# A nanobody against a Planktothrix serta sigma-70 region 4 family protein

The target is a Planktothrix serta protein assigned to the sigma-70, region 4 family, and the sequence used here may be a single domain of it.

Target sequence: MWDEVESLLQPGQLAGNYRVKEPLIKASLYKNLGWAYFELDQNERAKQYLLCSIEESNDRAAPYCLLAQIQEEEGDNLGAKAAWQNCLNYDSKQSRTYKEPWVWPELEIWRVMAYAYLNRSSN

Starting nanobody sequence: QVQLVESGGGLVQSGDSLRLSCTASGRIYLFIIVGWYRQAPGKRRELVADINIFGDTNYADSVKGRFTISRDNTKDTVYLQMNSLKPEDTAVYYCNAKQFSKPRDYWGKGTQVTVSS

Co-folded model of the target and the binder:
Amino acid sequence: MWDEVESLLQPGQLAGNYRVKEPLIKASLYKNLGWAYFELDQNERAKQYLLCSIEESNDRAAPYCLLAQIQEEEGDNLGAKAAWQNCLNYDSKQSRTYKEPWVWPELEIWRVMAYAYLNRSSN
Amino acid sequence: QVQLVESGGGLVQSGDSLRLSCTASGRIYLFIIVGWYRQAPGKRRELVADINIFGDTNYADSVKGRFTISRDNTKDTVYLQMNSLKPEDTAVYYCNAKQFSKPRDYWGKGTQVTVSS
């Protein structure tokens, strides 16, 4: 599953010359790949893909919200603070995909986490 | 590794109150749901109460009106206030925390509550 996504995103040769070219599609795929590696506790690879996601589109909340969680796990509090701030700054673009009030979209959950982090301490 | 530490258990008499605490080694607000389960000897572990990150609570029918779950994010702690205790509340009480971004459950080691008649 992740190997197939990685192959679609790799620069260089694929059979048939197909490549993902749209920045927003690539950003979404990189974010999903970063999230998958985060679920596997492979934090370095997760961060690499989340940074790739941010490079393709730097104004989407989800990769920052995931990056912040990884940086907290690693004790990188300065990085985590910056990432949580960006998570909150850009959440409106991804929140538009969740319109049902009974659904708990990931951005709403991550926003609560960001708020709790940023309000707890100025460290 | 997240660690959950329960405290506040003990031996009390029927009708007494007790407050359990579950403290996370990390930040408690990283969990979408934190809750209390109990297991009496020879019985299956059962949900007692839980609270989500939005403050919504859920209770087992057997404890409604007697037990109250609450959360203090500044102390990374979830509490279970147990009033009007009965001998049938005797059990080991376990804290459980569910992550959202990873499919992970974490369990404490449990704290004994014994209610004598």

Residues are numbered sequentially along each chain, not by an antibody scheme. The site is almost entirely helical. The target offers nonpolar surface through Trp35, Phe38, Ile109, Trp110, Val112, Met113, Ala116 and Tyr117, along with Gln69, Arg120 and acidic residues including Asp41, Glu72 and Glu73. The nanobody starts with all three CDR loops and a little framework against this surface.

Every structure and outcome here comes from computation, with nothing measured at the bench. Each round makes substitutions in the best design so far, called the reference, and is judged against it.

Round 1. Computationally, the binder carrying Tyr29Lys and Phe100His binds far less favorably than the reference. In CDR1, Tyr29 lies against the target's Met113, Ala116 and Tyr117, while Phe100 in CDR3 covers the target's Glu106, Ile109 and Trp110. The variant cannot be placed reliably. Putting more polar groups on these largely greasy patches is a plausible cause, though the two effects cannot be separated, and both substitutions are dropped.

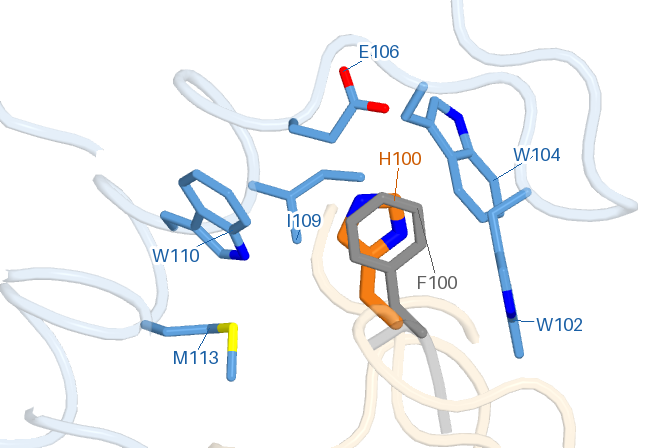
Phe100His is shown near target Glu106, Ile109 and Trp110, with the old side chain gray, the new one orange and the target's residues blue. Dashes in these pictures mark polar contacts in a single prediction; the text counts only contacts that most of the models share.

Round 2. With Ile53Val and Phe54Lys, engagement with the target likely fades sharply. Both CDR2 residues touch target Val112, and Phe54 also reaches target Trp104 and Ile109. No dependable pose emerges, perhaps because a shorter side chain and a charged one make a poor cover for hydrophobic surface. The reference stands.

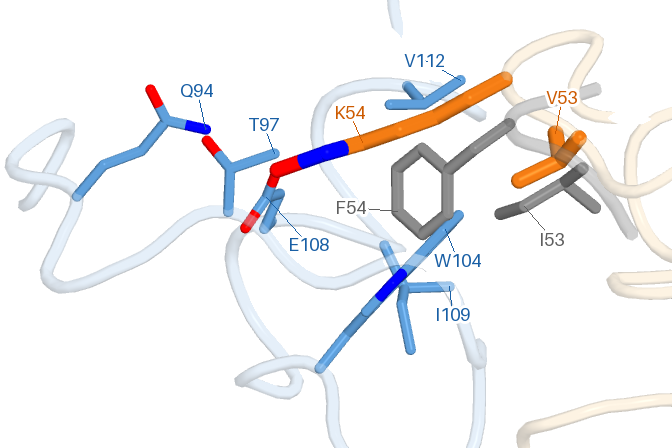
Ile53Val and Phe54Lys are shown with target Trp104, Glu108, Ile109 and Val112.

Round 3. Against the reference, Ile32Val with Gln99Arg likely wins on binding. In CDR1, valine keeps the contact that isoleucine makes with target Ile109. In CDR3, Gln99 has no consistent partner, whereas arginine forms a salt bridge to target Glu73, and the binder's Tyr29 also gains a hydrogen bond to target Glu72. The new charge pair is an attractive explanation, but it is not tested alone. Both substitutions are carried forward.

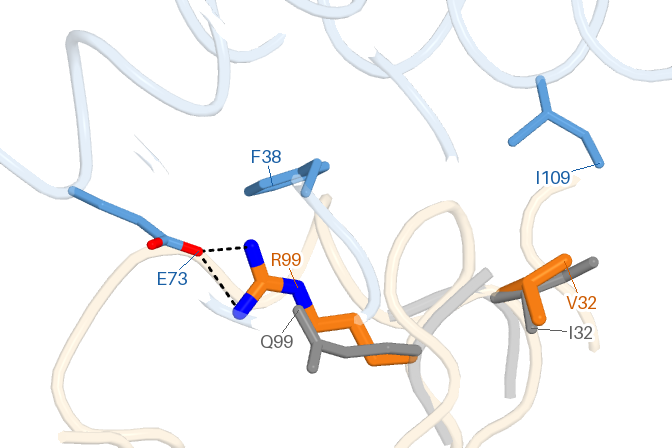
Ile32Val and Gln99Arg appear beside target Phe38, Glu73 and Ile109.

Round 4. On this prediction, Tyr29Trp and Ser101Lys would make binding much weaker. Tyr29 fits among target Glu72, Met113, Ala116, Tyr117 and Arg120, of which tryptophan retains only Ala116. Ser101 in CDR3 hydrogen-bonds to target Gln69 and Trp110 and, through the backbone, to Trp35. Lysine trades these for contact with target Glu39 and a salt bridge to Glu106, while the binder's Val32, Phe100 and Pro103 each lose packing. The larger side chains seem to unseat the loops, and neither is kept.

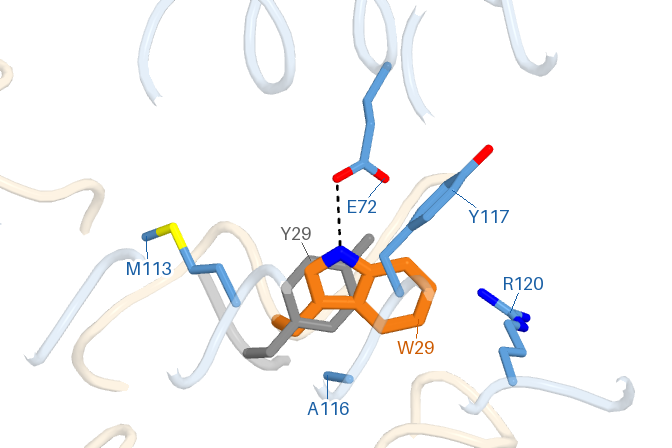
Tyr29Trp is shown among target Glu72, Met113, Ala116, Tyr117 and Arg120.

Round 5. The binder carrying Ile28Glu and Ser101Thr is computed to bind more favorably than the reference. Threonine preserves serine's hydrogen bonds and, with its extra methyl group, nestles against target Trp35, Phe38 and Gln69. In CDR1, Ile28 has no lasting contact, and glutamate only grazes target Glu72 and Arg120. Nearby, the binder's Leu30 picks up target Met113, while Tyr29 loses its hydrogen bond to target Glu72 and its hold on Ala116 and Tyr117. The pair enters the reference.

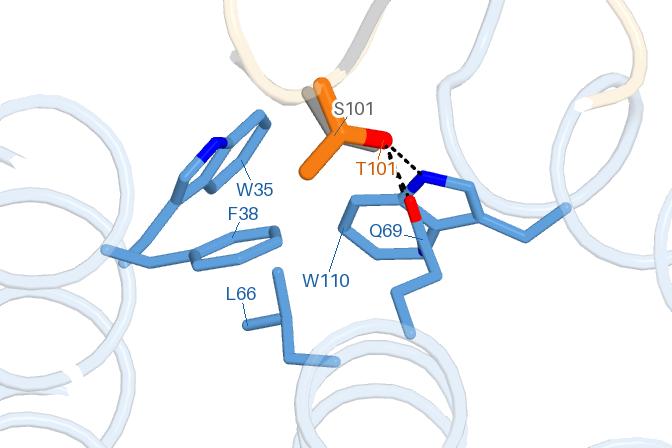
Ser101Thr is shown with target Trp35, Phe38, Leu66, Gln69 and Trp110.

Round 6. The Tyr29Glu and Asp105Glu variant's engagement likely falls away steeply. In the current reference, Tyr29 rests against target Glu73, and Asp105 in CDR3 has no stable contact. The variant's placement is uncertain, but a carboxylate beside target Glu72 and Glu73 would plausibly be repelled. Both substitutions are discarded.

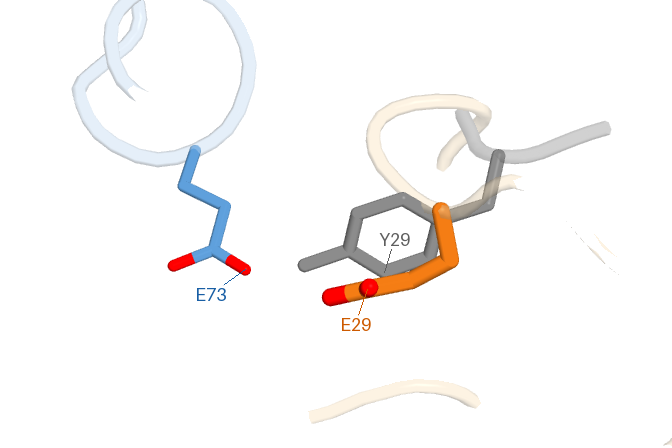
Tyr29Glu is shown near target Glu73, with the variant laid onto the earlier design's pose.

Round 7. Against the reference, Tyr29Phe with Thr101Trp likely loses heavily on binding. Tyr29, beside target Glu73, gives up only its hydroxyl. Thr101 is hydrogen-bonded among target Trp35, Gln69 and Trp110, where an indole probably has too little room. That suspicion remains unconfirmed, since the pair yields no trustworthy pose, and the reference is unchanged.

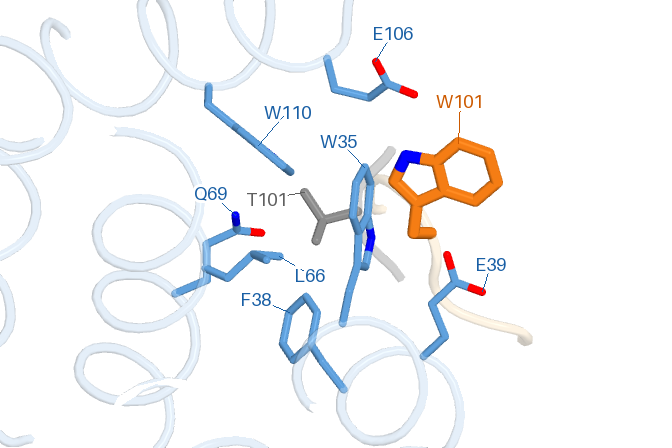
Thr101Trp appears among target Trp35, Phe38, Gln69 and Trp110.

Round 8. Tyr29Phe and Leu30Glu would, as modelled, make binding much weaker. The binder's Leu30 lies on target Val112 and Met113, where burying a charge should be costly. The variant has no well-defined position on the target, however, and because Tyr29Phe also appears in round 7, the missing hydroxyl may matter in both. Neither substitution is retained.

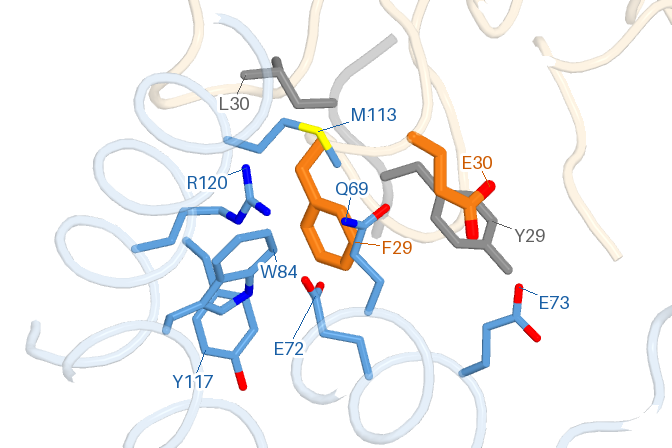
Tyr29Phe and Leu30Glu are laid onto the earlier design's pose, near target Glu72, Glu73, Met113 and Tyr117.

Round 9. Computationally, the binder carrying Phe54Tyr and Arg99Lys compares very unfavorably with the reference. Phe54 sits against target Glu108, Ile109 and Val112, and Arg99 pairs with target Glu73. The added hydroxyl may be hard to accommodate, or lysine may reach less well, but without a credible pose the contacts do not explain so large a loss. The reference stays.

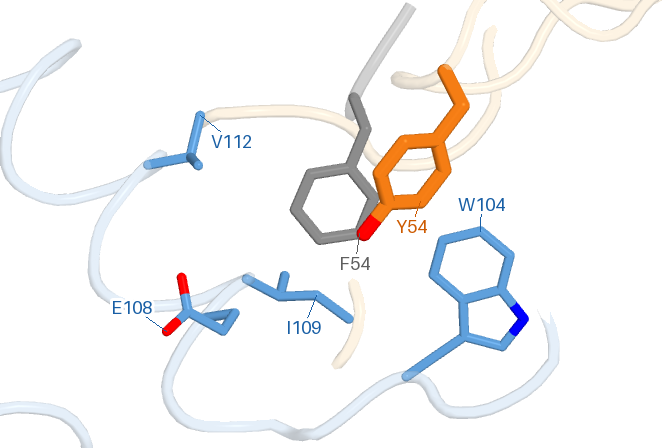
Phe54Tyr is shown beside target Trp104, Glu108, Ile109 and Val112.

Round 10. The Glu28Ile variant's engagement with the target likely intensifies. Glutamate only brushes target Glu72 and Arg120, and the restored isoleucine makes no persistent contact, so the effect looks indirect. The binder's Tyr29 recovers its hydrogen bond to target Glu72 and its contact with Met113 and Ala116, while Leu30 eases off target Met113. This becomes the reference. It differs from the round 3 design only by Ser101Thr, so threonine accounts for the predicted gain between them.

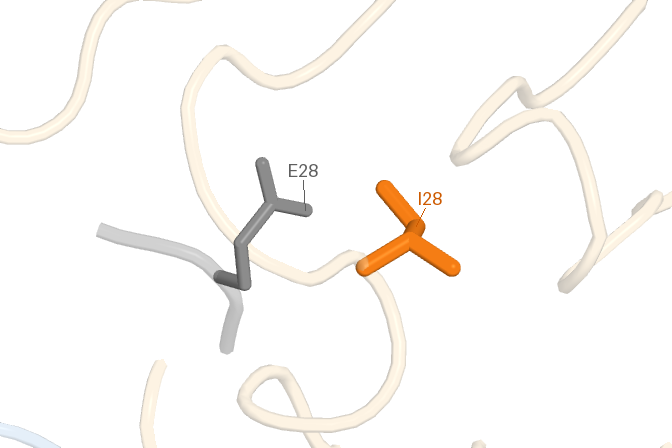
Glu28Ile is shown with the old binder laid onto the new pose and no target residue close enough to draw.

Round 11. Against the reference, Phe100Tyr likely ties on binding. The ring still meets target Trp35, Glu106 and Ile109, although contact with target Trp110 is lost. The hydroxyl appears to be tolerated without adding anything, and Phe100 stays.

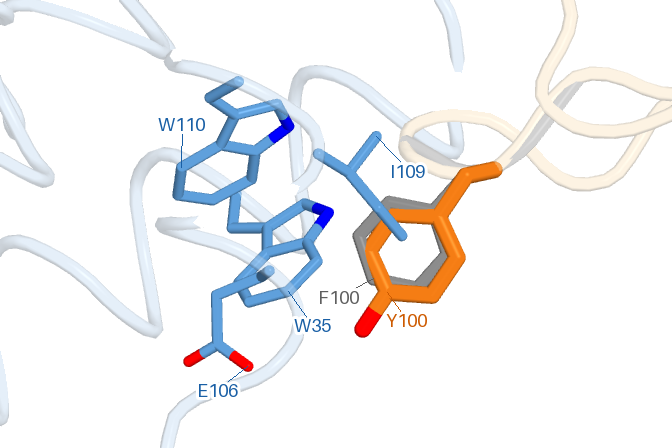
Phe100Tyr is shown with target Trp35, Glu106, Ile109 and Trp110.

Round 12. On this prediction, Phe54Asn would make binding far weaker. Where phenylalanine spreads across target Glu108, Ile109 and Val112, asparagine scarcely reaches Val112. This substitution comes alone, so the loss belongs to position 54, presumably because a small amide cannot replace the ring's broad nonpolar face. Phe54 is retained.

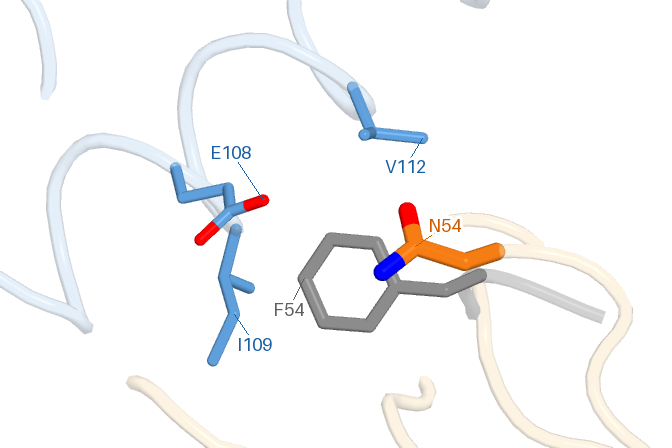
Phe54Asn appears next to target Glu108, Ile109 and Val112.

Round 13. The binder carrying Val32Tyr and Phe100Tyr is computed to bind comparably to the reference. Tyr32 touches target Ile109 as valine does, Tyr100 behaves as in round 11, and the binder's Tyr29 loses contact with target Arg120. Position 32 thus seems to have room for a ring but no need of one. The reference is unchanged.

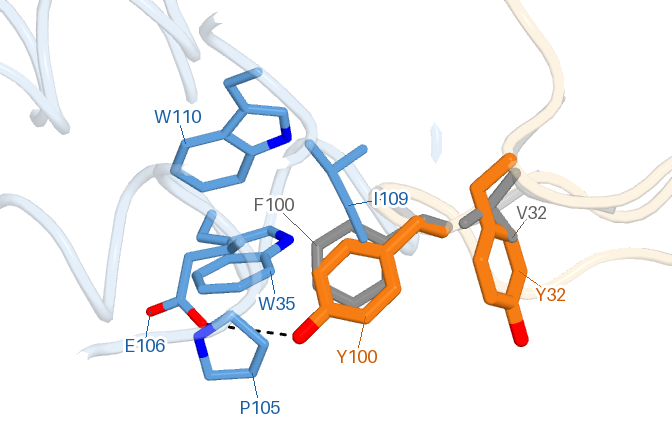
Val32Tyr and Phe100Tyr are shown with target Trp35, Pro105, Glu106, Ile109 and Trp110.

Round 14. With Ile33Asn and Thr101Ser, engagement likely fades markedly. Serine keeps the hydrogen bonds and the contact with target Phe38, but lacks threonine's snug fit against target Trp35 and Gln69. Position 33 in CDR1 has no regular target partner in either form, and the binder's Ile53 gains contact with target Met113. These modest shifts hardly explain the size of the loss, so asparagine may be disturbing the nanobody's own packing. Both substitutions are dropped.

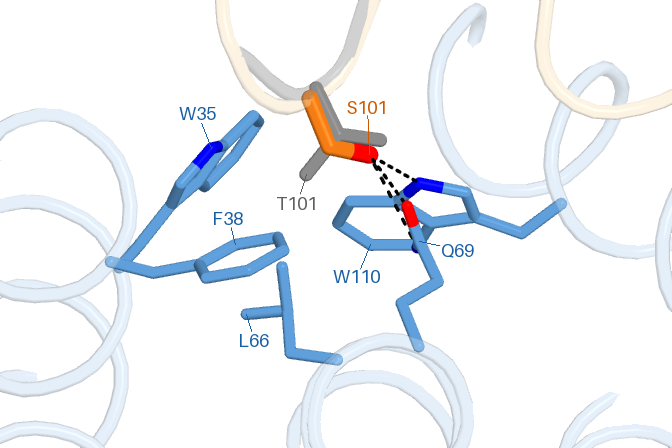
Thr101Ser is shown among target Trp35, Phe38, Leu66, Gln69 and Trp110.

Round 15. Against the reference, Val32Trp with Ile53Gln likely loses on binding by a wide margin. Both original residues lean on target Ile109, and Ile53 also meets target Val112. The variant finds no convincing pose. Tryptophan may exceed the space that accommodates tyrosine, or glutamine may be too polar for this patch, and neither is kept.

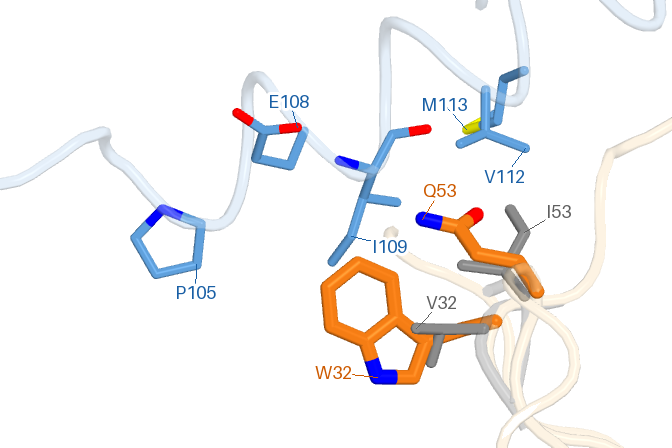
Val32Trp and Ile53Gln are laid onto the earlier design's pose, beside target Glu108, Ile109, Val112 and Met113.

Round 16. Leu30Ile and Phe100Val would, as predicted, make binding much weaker. Ile30 settles onto target Met113, which leucine only skims, and the binder's Phe54 gains target Trp104. Valine, however, keeps only target Glu106 and Ile109, losing Trp35 and Trp110, and the binder's Thr101 also loses its packing against target Trp35. Removal of the ring is the likelier cause, though it is not isolated. The reference stands.

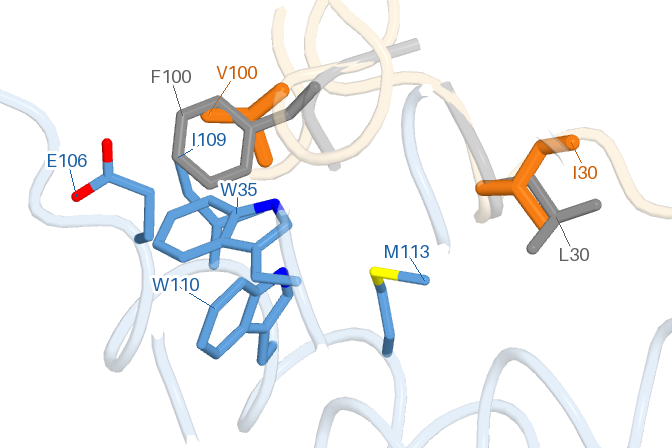
Leu30Ile and Phe100Val are shown with target Trp35, Glu106, Ile109, Trp110 and Met113.

The best design overall is that of round 10, which carries Ile32Val, Gln99Arg and Ser101Thr. It is predicted to bind far better than the starting nanobody, and its interface is modelled with confidence.

Final sequence: QVQLVESGGGLVQSGDSLRLSCTASGRIYLFVIVGWYRQAPGKRRELVADINIFGDTNYADSVKGRFTISRDNTKDTVYLQMNSLKPEDTAVYYCNAKRFTKPRDYWGKGTQVTVSS

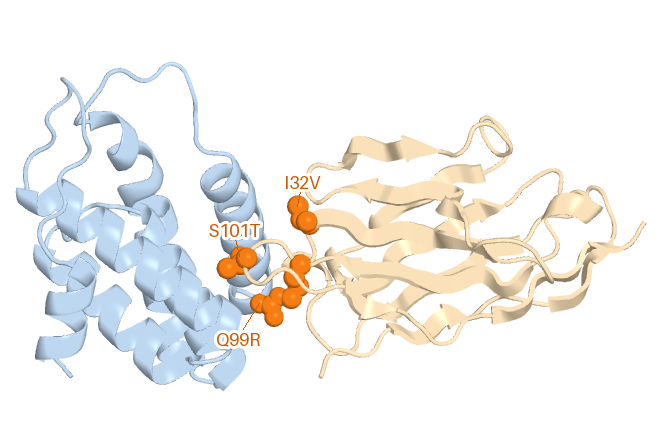
The whole final complex is shown with the target pale blue, the binder pale orange and the side chains that differ from the start as orange spheres.

The predictions favor a binder that covers the target's helical surface from Ile109 to Tyr117 with nonpolar side chains. That means phenylalanine at binder position 54, phenylalanine or tyrosine at 100, and tyrosine at 29, where it can also hydrogen-bond to target Glu72. Position 32 is more permissive, accepting isoleucine, valine or tyrosine. At 101 they favor threonine, which combines a close fit with hydrogen bonds to target Gln69 and Trp110. Around this core, the binder's Arg27, Arg99, Lys102 and Arg104 complement target Glu72, Glu73 and Asp41, and framework Asp76 pairs with target Arg120, although only position 99 among these is varied.

The predictions disfavor asparagine at binder position 54 and glutamate at 28. With less certainty, because the evidence comes from paired substitutions, they also argue against charged or strongly polar replacements at 29, 30, 33 and 53, lysine at 54, valine or histidine at 100, and bulky side chains at 101.